Designing a minibinder against a STAS domain-containing protein from Adhaeribacter

This site mixes exposed hydrocarbon with charged side chains and backbone polar groups. A binder has to cover the greasy parts while compensating any polar group it takes away from water. The target is a STAS domain-containing protein from Adhaeribacter, and the binder is a helical protein of 75 residues. All structures and binding effects here come from computation, and none has been measured in a lab.

Target sequence: MEINTYLKQDHYLISISGDIDSDKLIYLNNNLDKCLEVSTPAILIDCNHLTHVCVAGLRSLLRYQKLFQNQNKVIVLFGLQPKLEAVFFETGLDRFISLASSYNQALNLIRRN

Starting binder: MEEFFRELFRRMPTETLIRYSNFFLSAVMEHRDEGDDSEEARALRRFLKTMFVLAEEVLDENGVDDIDAFDEFAA

A model of the two together, with the target as the first chain:
Amino acid sequence: MEINTYLKQDHYLISISGDIDSDKLIYLNNNLDKCLEVSTPAILIDCNHLTHVCVAGLRSLLRYQKLFQNQNKVIVLFGLQPKLEAVFFETGLDRFISLASSYNQALNLIRRN
Amino acid sequence: MEEFFRELFRRMPTETLIRYSNFFLSAVMEHRDEGDDSEEARALRRFLKTMFVLAEEVLDENGVDDIDAFDEFAA
């Protein structure tokens, strides 16, 4: 699993590649902790190369979404592969975590307001 | 039925509701991985999804945003 981050003017962009397995949770959470510290009003997570997420990884994503919401930050996951997108719909996580099909769609969501 | 479970969850101690939320999510994922497409299996997954969503909505009402304290009880 590889995480790359990019500071933009109105958002912090995080690209996650590979599998989020239980042994990767510390690495994931350390990077999400950094997102809590940035001052941008939005966090965008690029999931185009994200191939698997374990249950504990899904719990971590939900936890951080709630922490970001408490900071009045907007978080959007974009580019989920169909197999992983189905996981979000079948668990109901899509009711708590905003999803977009592309980076441009995610940008449209954070710039509407 | 959702209103019954929502009211039930509102009366639960927060720690108990967090444990149930963790269970519901894990159960959806486990049942999904089994690959059973029968009507009974799909109905069970819809029920577990509904329970998970309701539990998390009630936790949100109570201002609970740090659930890591109870991840050690999730298997």
């Amino acid at each position: 699993m590889e995480i790359n981050t990019y500071l933009k003017q109105d958002h912090y962009l995080i690209s996650i590649s590979g599998d989020i397995d239980s042994d990767k949770l510390i690495y994931l959470n350390n990077n999400l902790d950094k997102c809590l510290e940035v001052s941008t009003p939005a966090i965008l997570i690029d999931c185009n190369h994200l191939t698997h997420v374990c249950v504990a990884g899904l719990r971590s994503l939900l936890r951080y979404q709630k922490l970001f919401q408490n900071q009045n930050k907007v978080i959007v996951l974009f580019g989920l592969q169909p197999k992983l997108e189905a996981v979000f719909f079948e668990t109901g996580l899509d009711r708590f975590i905003s999803l977009a099909s592309s980076y441009n769609q995610a940008l449209n969501l954070i710039r509407r307001n | 039925m959702e209103e019954f479970f929502r009211e039930l969850f509102r009366r639960m101690p927060t720690e108990t509701l967090i444990r149930y939320s963790n269970f519901f999510l894990s159960a959806v994922m486990e049942h999904r991985d089994e690959g059973d497409d029968s009507e009974e299996a799909r109905a069970l997954r819809r029920f577990l999804k509904t329970m998970f969503v309701l539990a998390e909505e009630v936790l949100d009402e109570n201002g609970v945003d740090d659930i890591d304290a109870f991840d050690e009880f999730a298997a």

At the outset, binder helix 2 lies across target V55, L58, R59, V87, E90 and T91. Helix 3 reaches target G92, L93, F96, L62 and K66, and the following loop meets target R63, L67 and N70. Every swap is in the binder, and each variant is built on and compared with the incumbent, the best design so far.

1. L25->N/D66->Q ranks far lower than the starting design. Binder L25 rests against target V55, R59 and T91, whereas the polar asparagine only grazes the surface. In the loop, glutamine gives up the salt bridge from binder D66 to target R63. Either loss could be costly, and this variant cannot separate them.

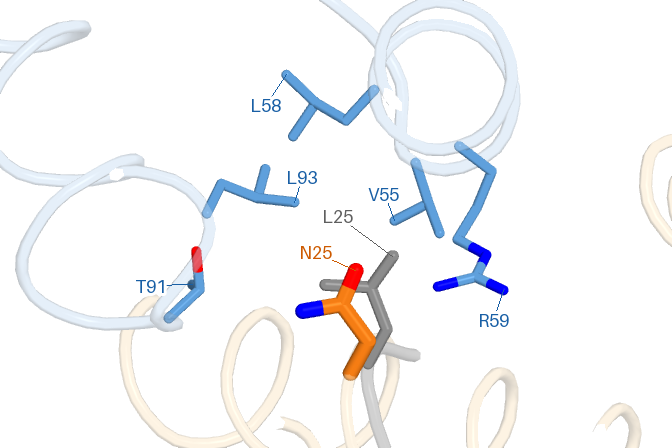
L25->N beside target V55, L58, R59, T91 and L93, with the old side chain gray, the new one orange and target residues blue. Only one of the repeated predictions is pictured each time, with dashes for its possible hydrogen bonds; a bond that most other predictions lack is treated as absent in the text.

2. S26->T/M29->N/K49->W/F52->M comes out far behind in the prediction. No reliable bound arrangement emerges, so only the old contacts can guide us. Binder M29 covers target V55, L58, V87 and T91, K49 hydrogen-bonds to the backbone of target F89, and F52 touches target L93. Disturbing these together plausibly undermines both helices' hold.

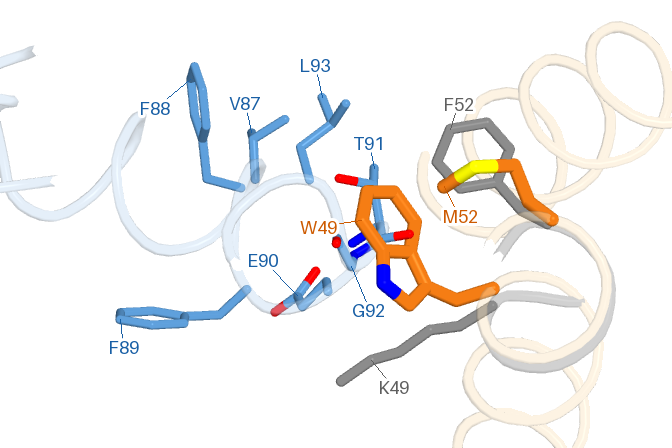
K49->W/F52->M laid onto the earlier design's pose, near target F89, E90, T91, G92 and L93.

3. With N22->H/H31->L, predicted binding is stronger, and this becomes the incumbent. The contacts do not explain why. Binder H22 merely brushes target R59, to which the asparagine was hydrogen-bonded, and position 31 has no lasting contact before or after. Leucine might stabilize helix 2, but that is conjecture.

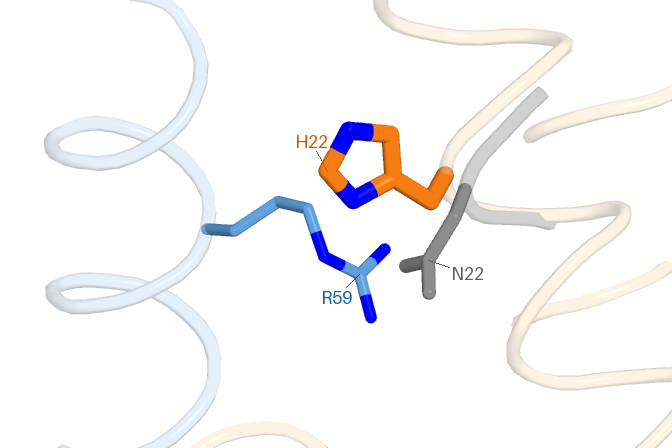
N22->H next to target R59.

4. R32->L/F52->H/E56->V/D60->F ranks higher, and all four swaps carry forward. Binder L32 keeps contact with target V87 and E90, while binder R45 takes over the salt bridge to E90. Binder H52 trades nonpolar contacts for a hydrogen bond to the backbone of target T91. The acids at 56 and 60 give up their salt bridges to target R59 and K66; now V56 touches target F96, and F60 lies against target L62, K66 and F96. Burying this greasy patch may be worth more than exposed ion pairs, though no swap is isolated.

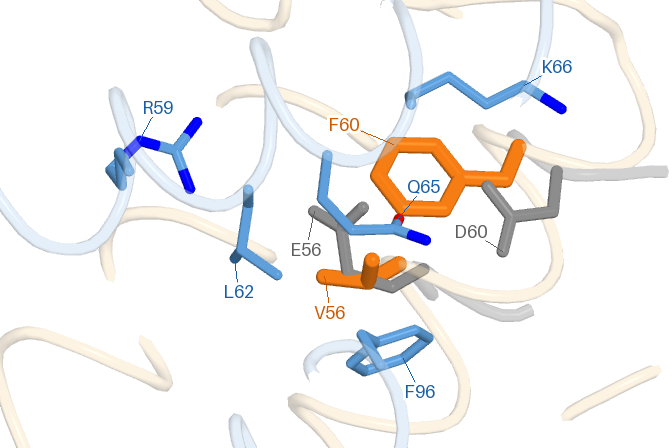
E56->V/D60->F among target R59, L62, Q65, K66 and F96.

5. S21->I/F60->M/D65->M/I67->R ranks far worse. Isoleucine cannot make the hydrogen bond from binder S21 to target R59, and binder M60 no longer reaches target F96. Binder M65 shifts from target L67 toward R63. Binder R67 gains a salt bridge to target D33 but sits near the like-charged target R63. The new polar contacts apparently fail to cover these costs.

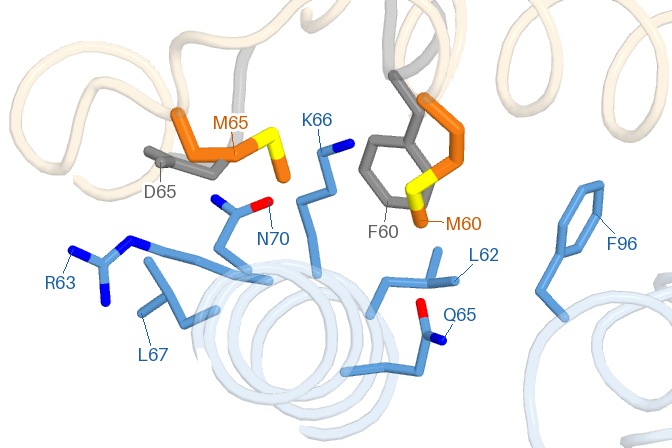
F60->M/D65->M with target L62, R63, K66, L67 and F96.

6. Predicted binding is weaker for L25->V/R45->K/H52->Y/D66->E. The shorter binder V25 loses target V55 and L58, and Y52 touches target L93 without histidine's backbone hydrogen bond. Binder K45 and E66 keep their charges but lose the salt bridges to target E90 and R63, respectively. Side-chain length and geometry seem to matter even in conservative swaps.

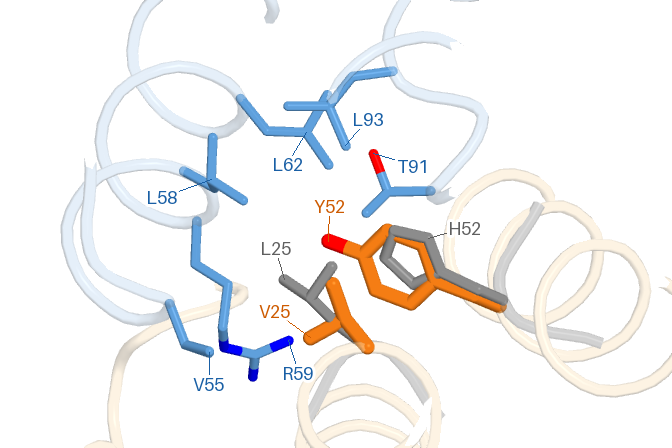
L25->V/H52->Y near target V55, L58, R59, T91 and L93.

7. V28->N/E57->L comes out behind the incumbent in the prediction. Binder N28 exchanges valine's contact with target T91 for a hydrogen bond to the backbone of target E90, while position 57 touches target F96 either way. The new bond may not repay the cost of pulling an amide out of water, though the leucine could also be responsible.

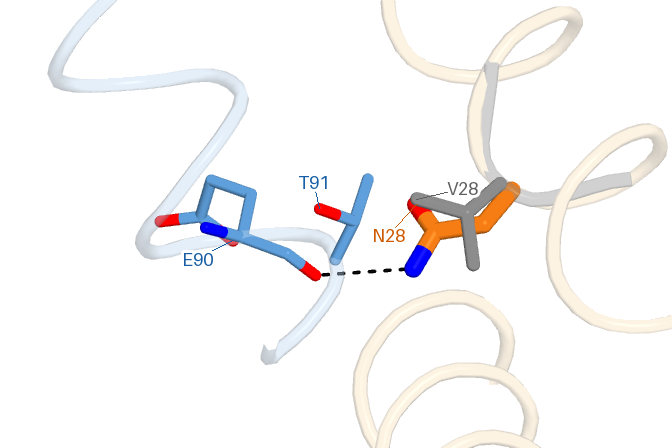
V28->N beside target E90 and T91.

8. H22->N/V28->L/T50->S/F60->D ranks lower. Binder positions 22 and 28 keep their partners, and 50 stays off the interface. The clearest change is binder D60, which regains the salt bridge to target K66 but abandons target L62 and F96. The hydrogen bonds from binder I18 and S21 to target R59 also disappear. Losing the ring is the likeliest cause.

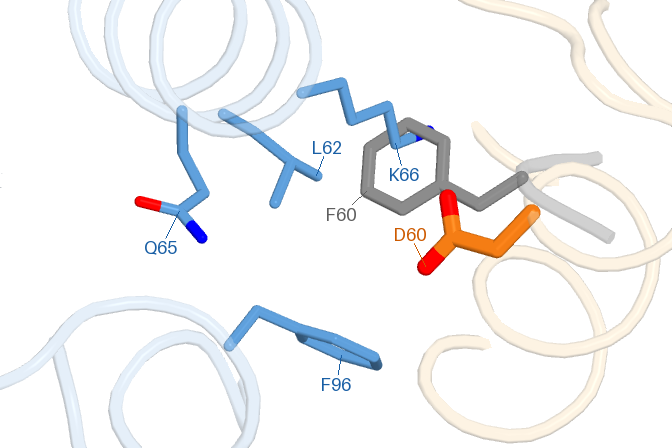
F60->D with target L62, Q65, K66 and F96.

9. For I18->N/S21->D/M29->N/K49->N, predicted binding is much weaker. Polar contacts are plentiful: binder N18 hydrogen-bonds to target R59, D21 forms a salt bridge with it, and N49 bonds to the backbone of target F89 and E90. Binder N29, however, hardly reaches the nonpolar surface that methionine covers. As in variant 2, a small amide looks like a poor substitute there.

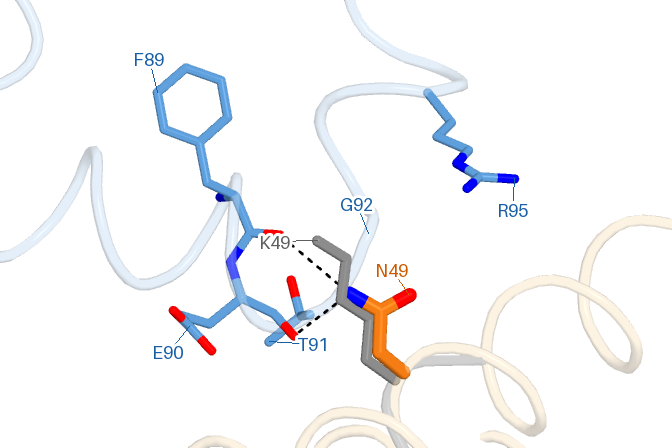
K49->N near target F89, E90, T91, G92 and R95.

10. L32->E/D68->Y ranks worse. Binder Y68 gains contact with target R59, S60 and R63, including a hydrogen bond to R63. But binder E32 loses target V87 and puts a negative charge beside target E90, whose salt bridge with binder R45 vanishes. Repulsion could be masking any benefit from the tyrosine.

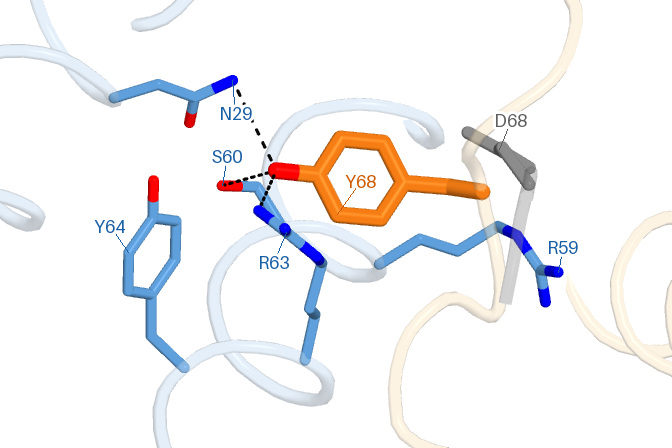
D68->Y beside target R59, S60, R63 and Y64.

11. H22->N/D65->T ranks about level with the incumbent, which stays. Binder N22 still touches target R59, and T65 still lies along target K66 and L67. Unless the effects cancel, neither the histidine nor the loop acid is essential. That hints that H31->L contributes to the gain in variant 3.

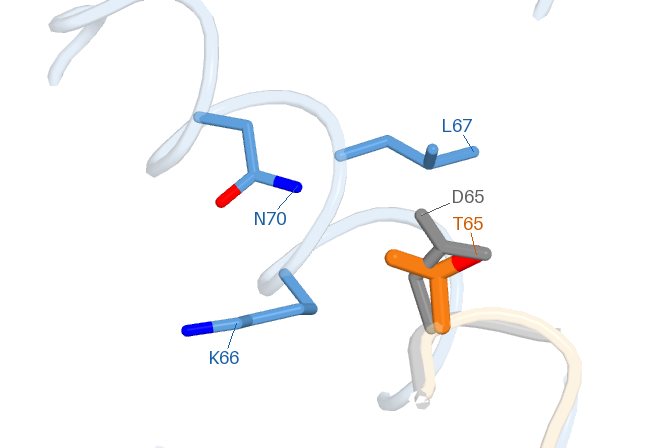
D65->T with target K66, L67 and N70.

12. L25->V/S26->P/L32->E/V56->T falls far behind in the prediction. Binder V25 retains only target V55, and E32 again crowds target E90 with like charge, while binder R45 loses its salt bridge. Binder P26 touches target V55, but proline lacks the backbone NH a helix needs and may distort helix 2. Binder T56 adds contact with target L62, evidently too little to compensate.

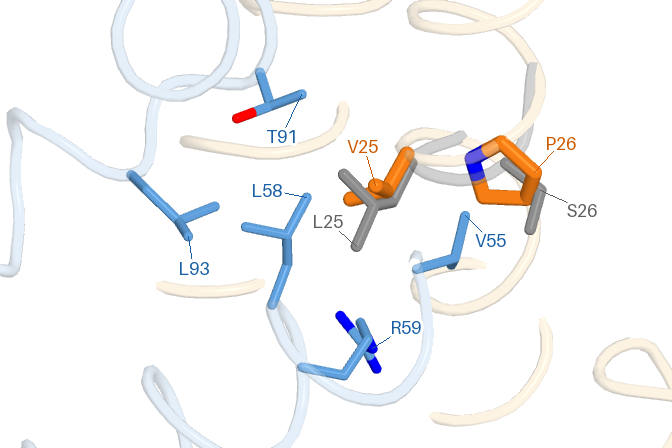
L25->V/S26->P near target V55, L58, R59, T91 and L93.

13. S21->P/S26->Q/V56->I/D65->Y ranks much lower. Target R59 loses its hydrogen bonds to binder S21 and the I18 backbone, although it gains one to H22. Binder Q26 finds no lasting partner, I56 adds target L62, and Y65 trades target L67 for N70. Proline in helix 2 is again a reasonable suspect.

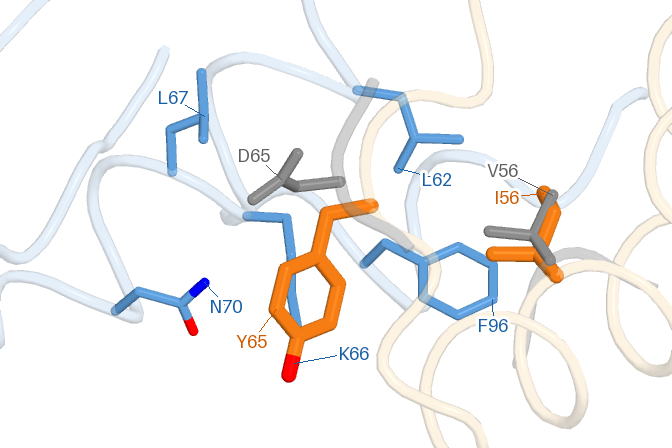
D65->Y/V56->I among target L62, K66, L67, N70 and F96.

14. V56->L/D65->N leaves predicted binding essentially unchanged, so neither swap is kept. Binder L56 reaches target L62 as well as F96, while N65 keeps target K66 and loses L67. Both positions seem to tolerate modest changes.

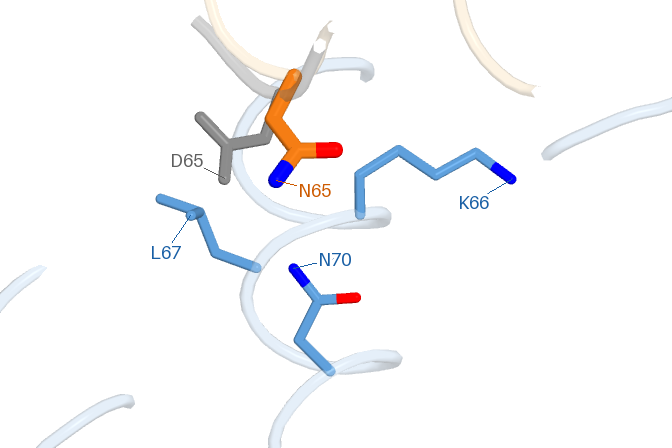
D65->N beside target K66, L67 and N70.

15. With H52->Y/F60->D, predicted binding is weaker. Binder Y52 again gives up the bond to the target T91 backbone for contact with L93. Binder D60 pairs with target K66 but leaves L62 and F96, and the bonds from binder I18 and S21 to target R59 go too. This echoes variants 6 and 8 without showing which swap costs more.

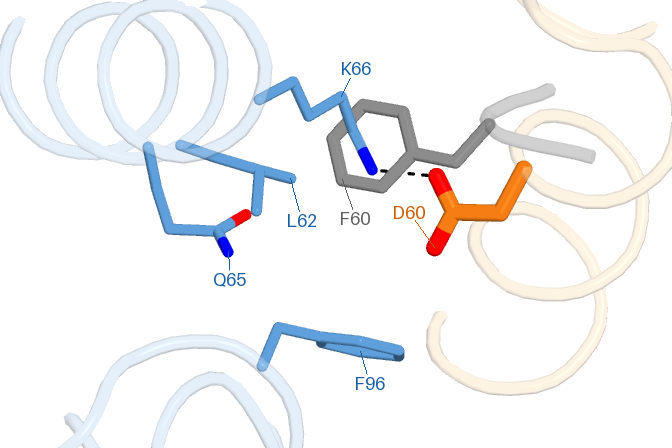
F60->D near target L62, Q65, K66 and F96.

16. S26->L/V56->I ranks about the same, and the incumbent stays. Binder L26 meets target V55 more fully than serine does, and I56 adds target L62. The extra nonpolar contact brings no evident gain, perhaps because neighboring binder residues already cover both. It also makes I56 an unlikely culprit in variant 13.

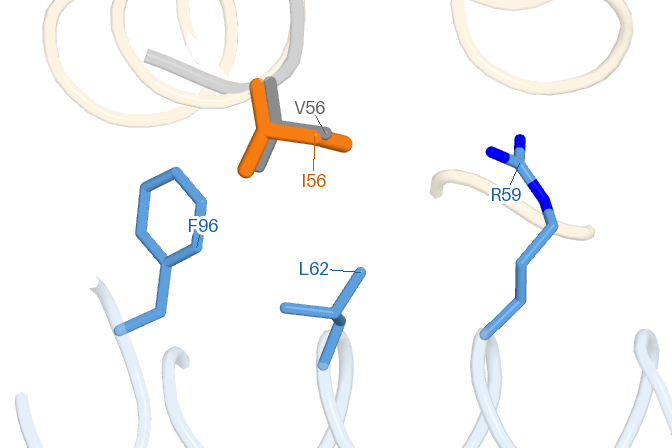
V56->I with target R59, L62 and F96.

17. L25->F/M29->G/E57->K/F60->A ranks far worse. Binder F25 keeps leucine's partners and adds target L93, and K57 still touches target F96. But G29 has no side chain to cover target V55, L58, V87 and T91, and A60 only skims target K66. Stripping two large hydrophobic residues probably dominates, so phenylalanine at 25 is hard to judge.

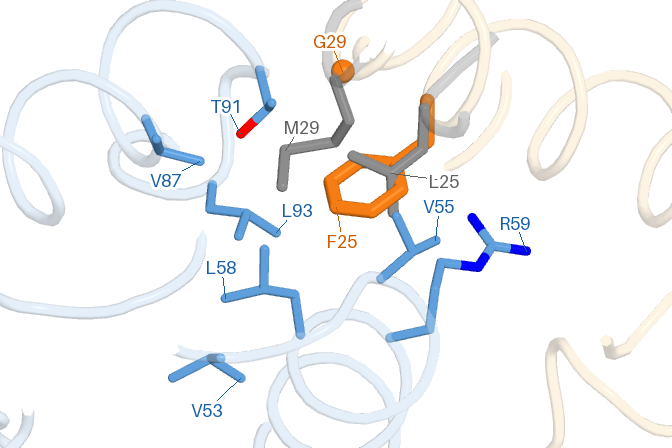
L25->F/M29->G among target V55, L58, R59, V87, T91 and L93.

The best design overall is variant 4, carrying N22->H/H31->L/R32->L/F52->H/E56->V/D60->F. It ranks far higher than the start, and its interface is predicted with confidence.

Final binder: MEEFFRELFRRMPTETLIRYSHFFLSAVMELLDEGDDSEEARALRRFLKTMHVLAVEVLFENGVDDIDAFDEFAA

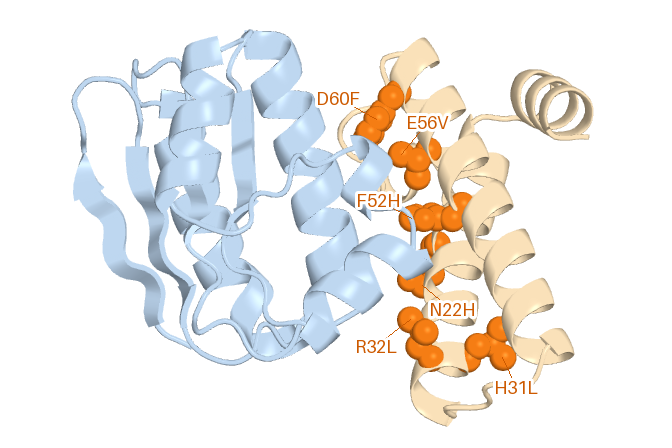
The final complex, with the target pale blue, the binder pale orange and side chains that differ from the start as orange spheres.

So what does this target want? Because the swaps come in groups, each preference is an inference, but the predictions favor hydrophobic cover in two places. Binder L25 and M29, flanked by V28 and L32, fill the surface around target V55, L58, V87 and T91. Binder F60 spans target L62 and F96, helped by an aliphatic residue at 56, where valine, leucine and isoleucine appear interchangeable.

Around these patches, the predictions favor well-placed polar groups: binder S21 and the I18 backbone at target R59, R45 at target E90, K49 and H52 at the backbone of target F89 and T91, and D66 at target R63. Binder positions 22, 26 and 65 allow some variation. The predictions argue against small or polar side chains at binder 25, 29 and 60, an acid at 32 beside target E90, and proline within helix 2.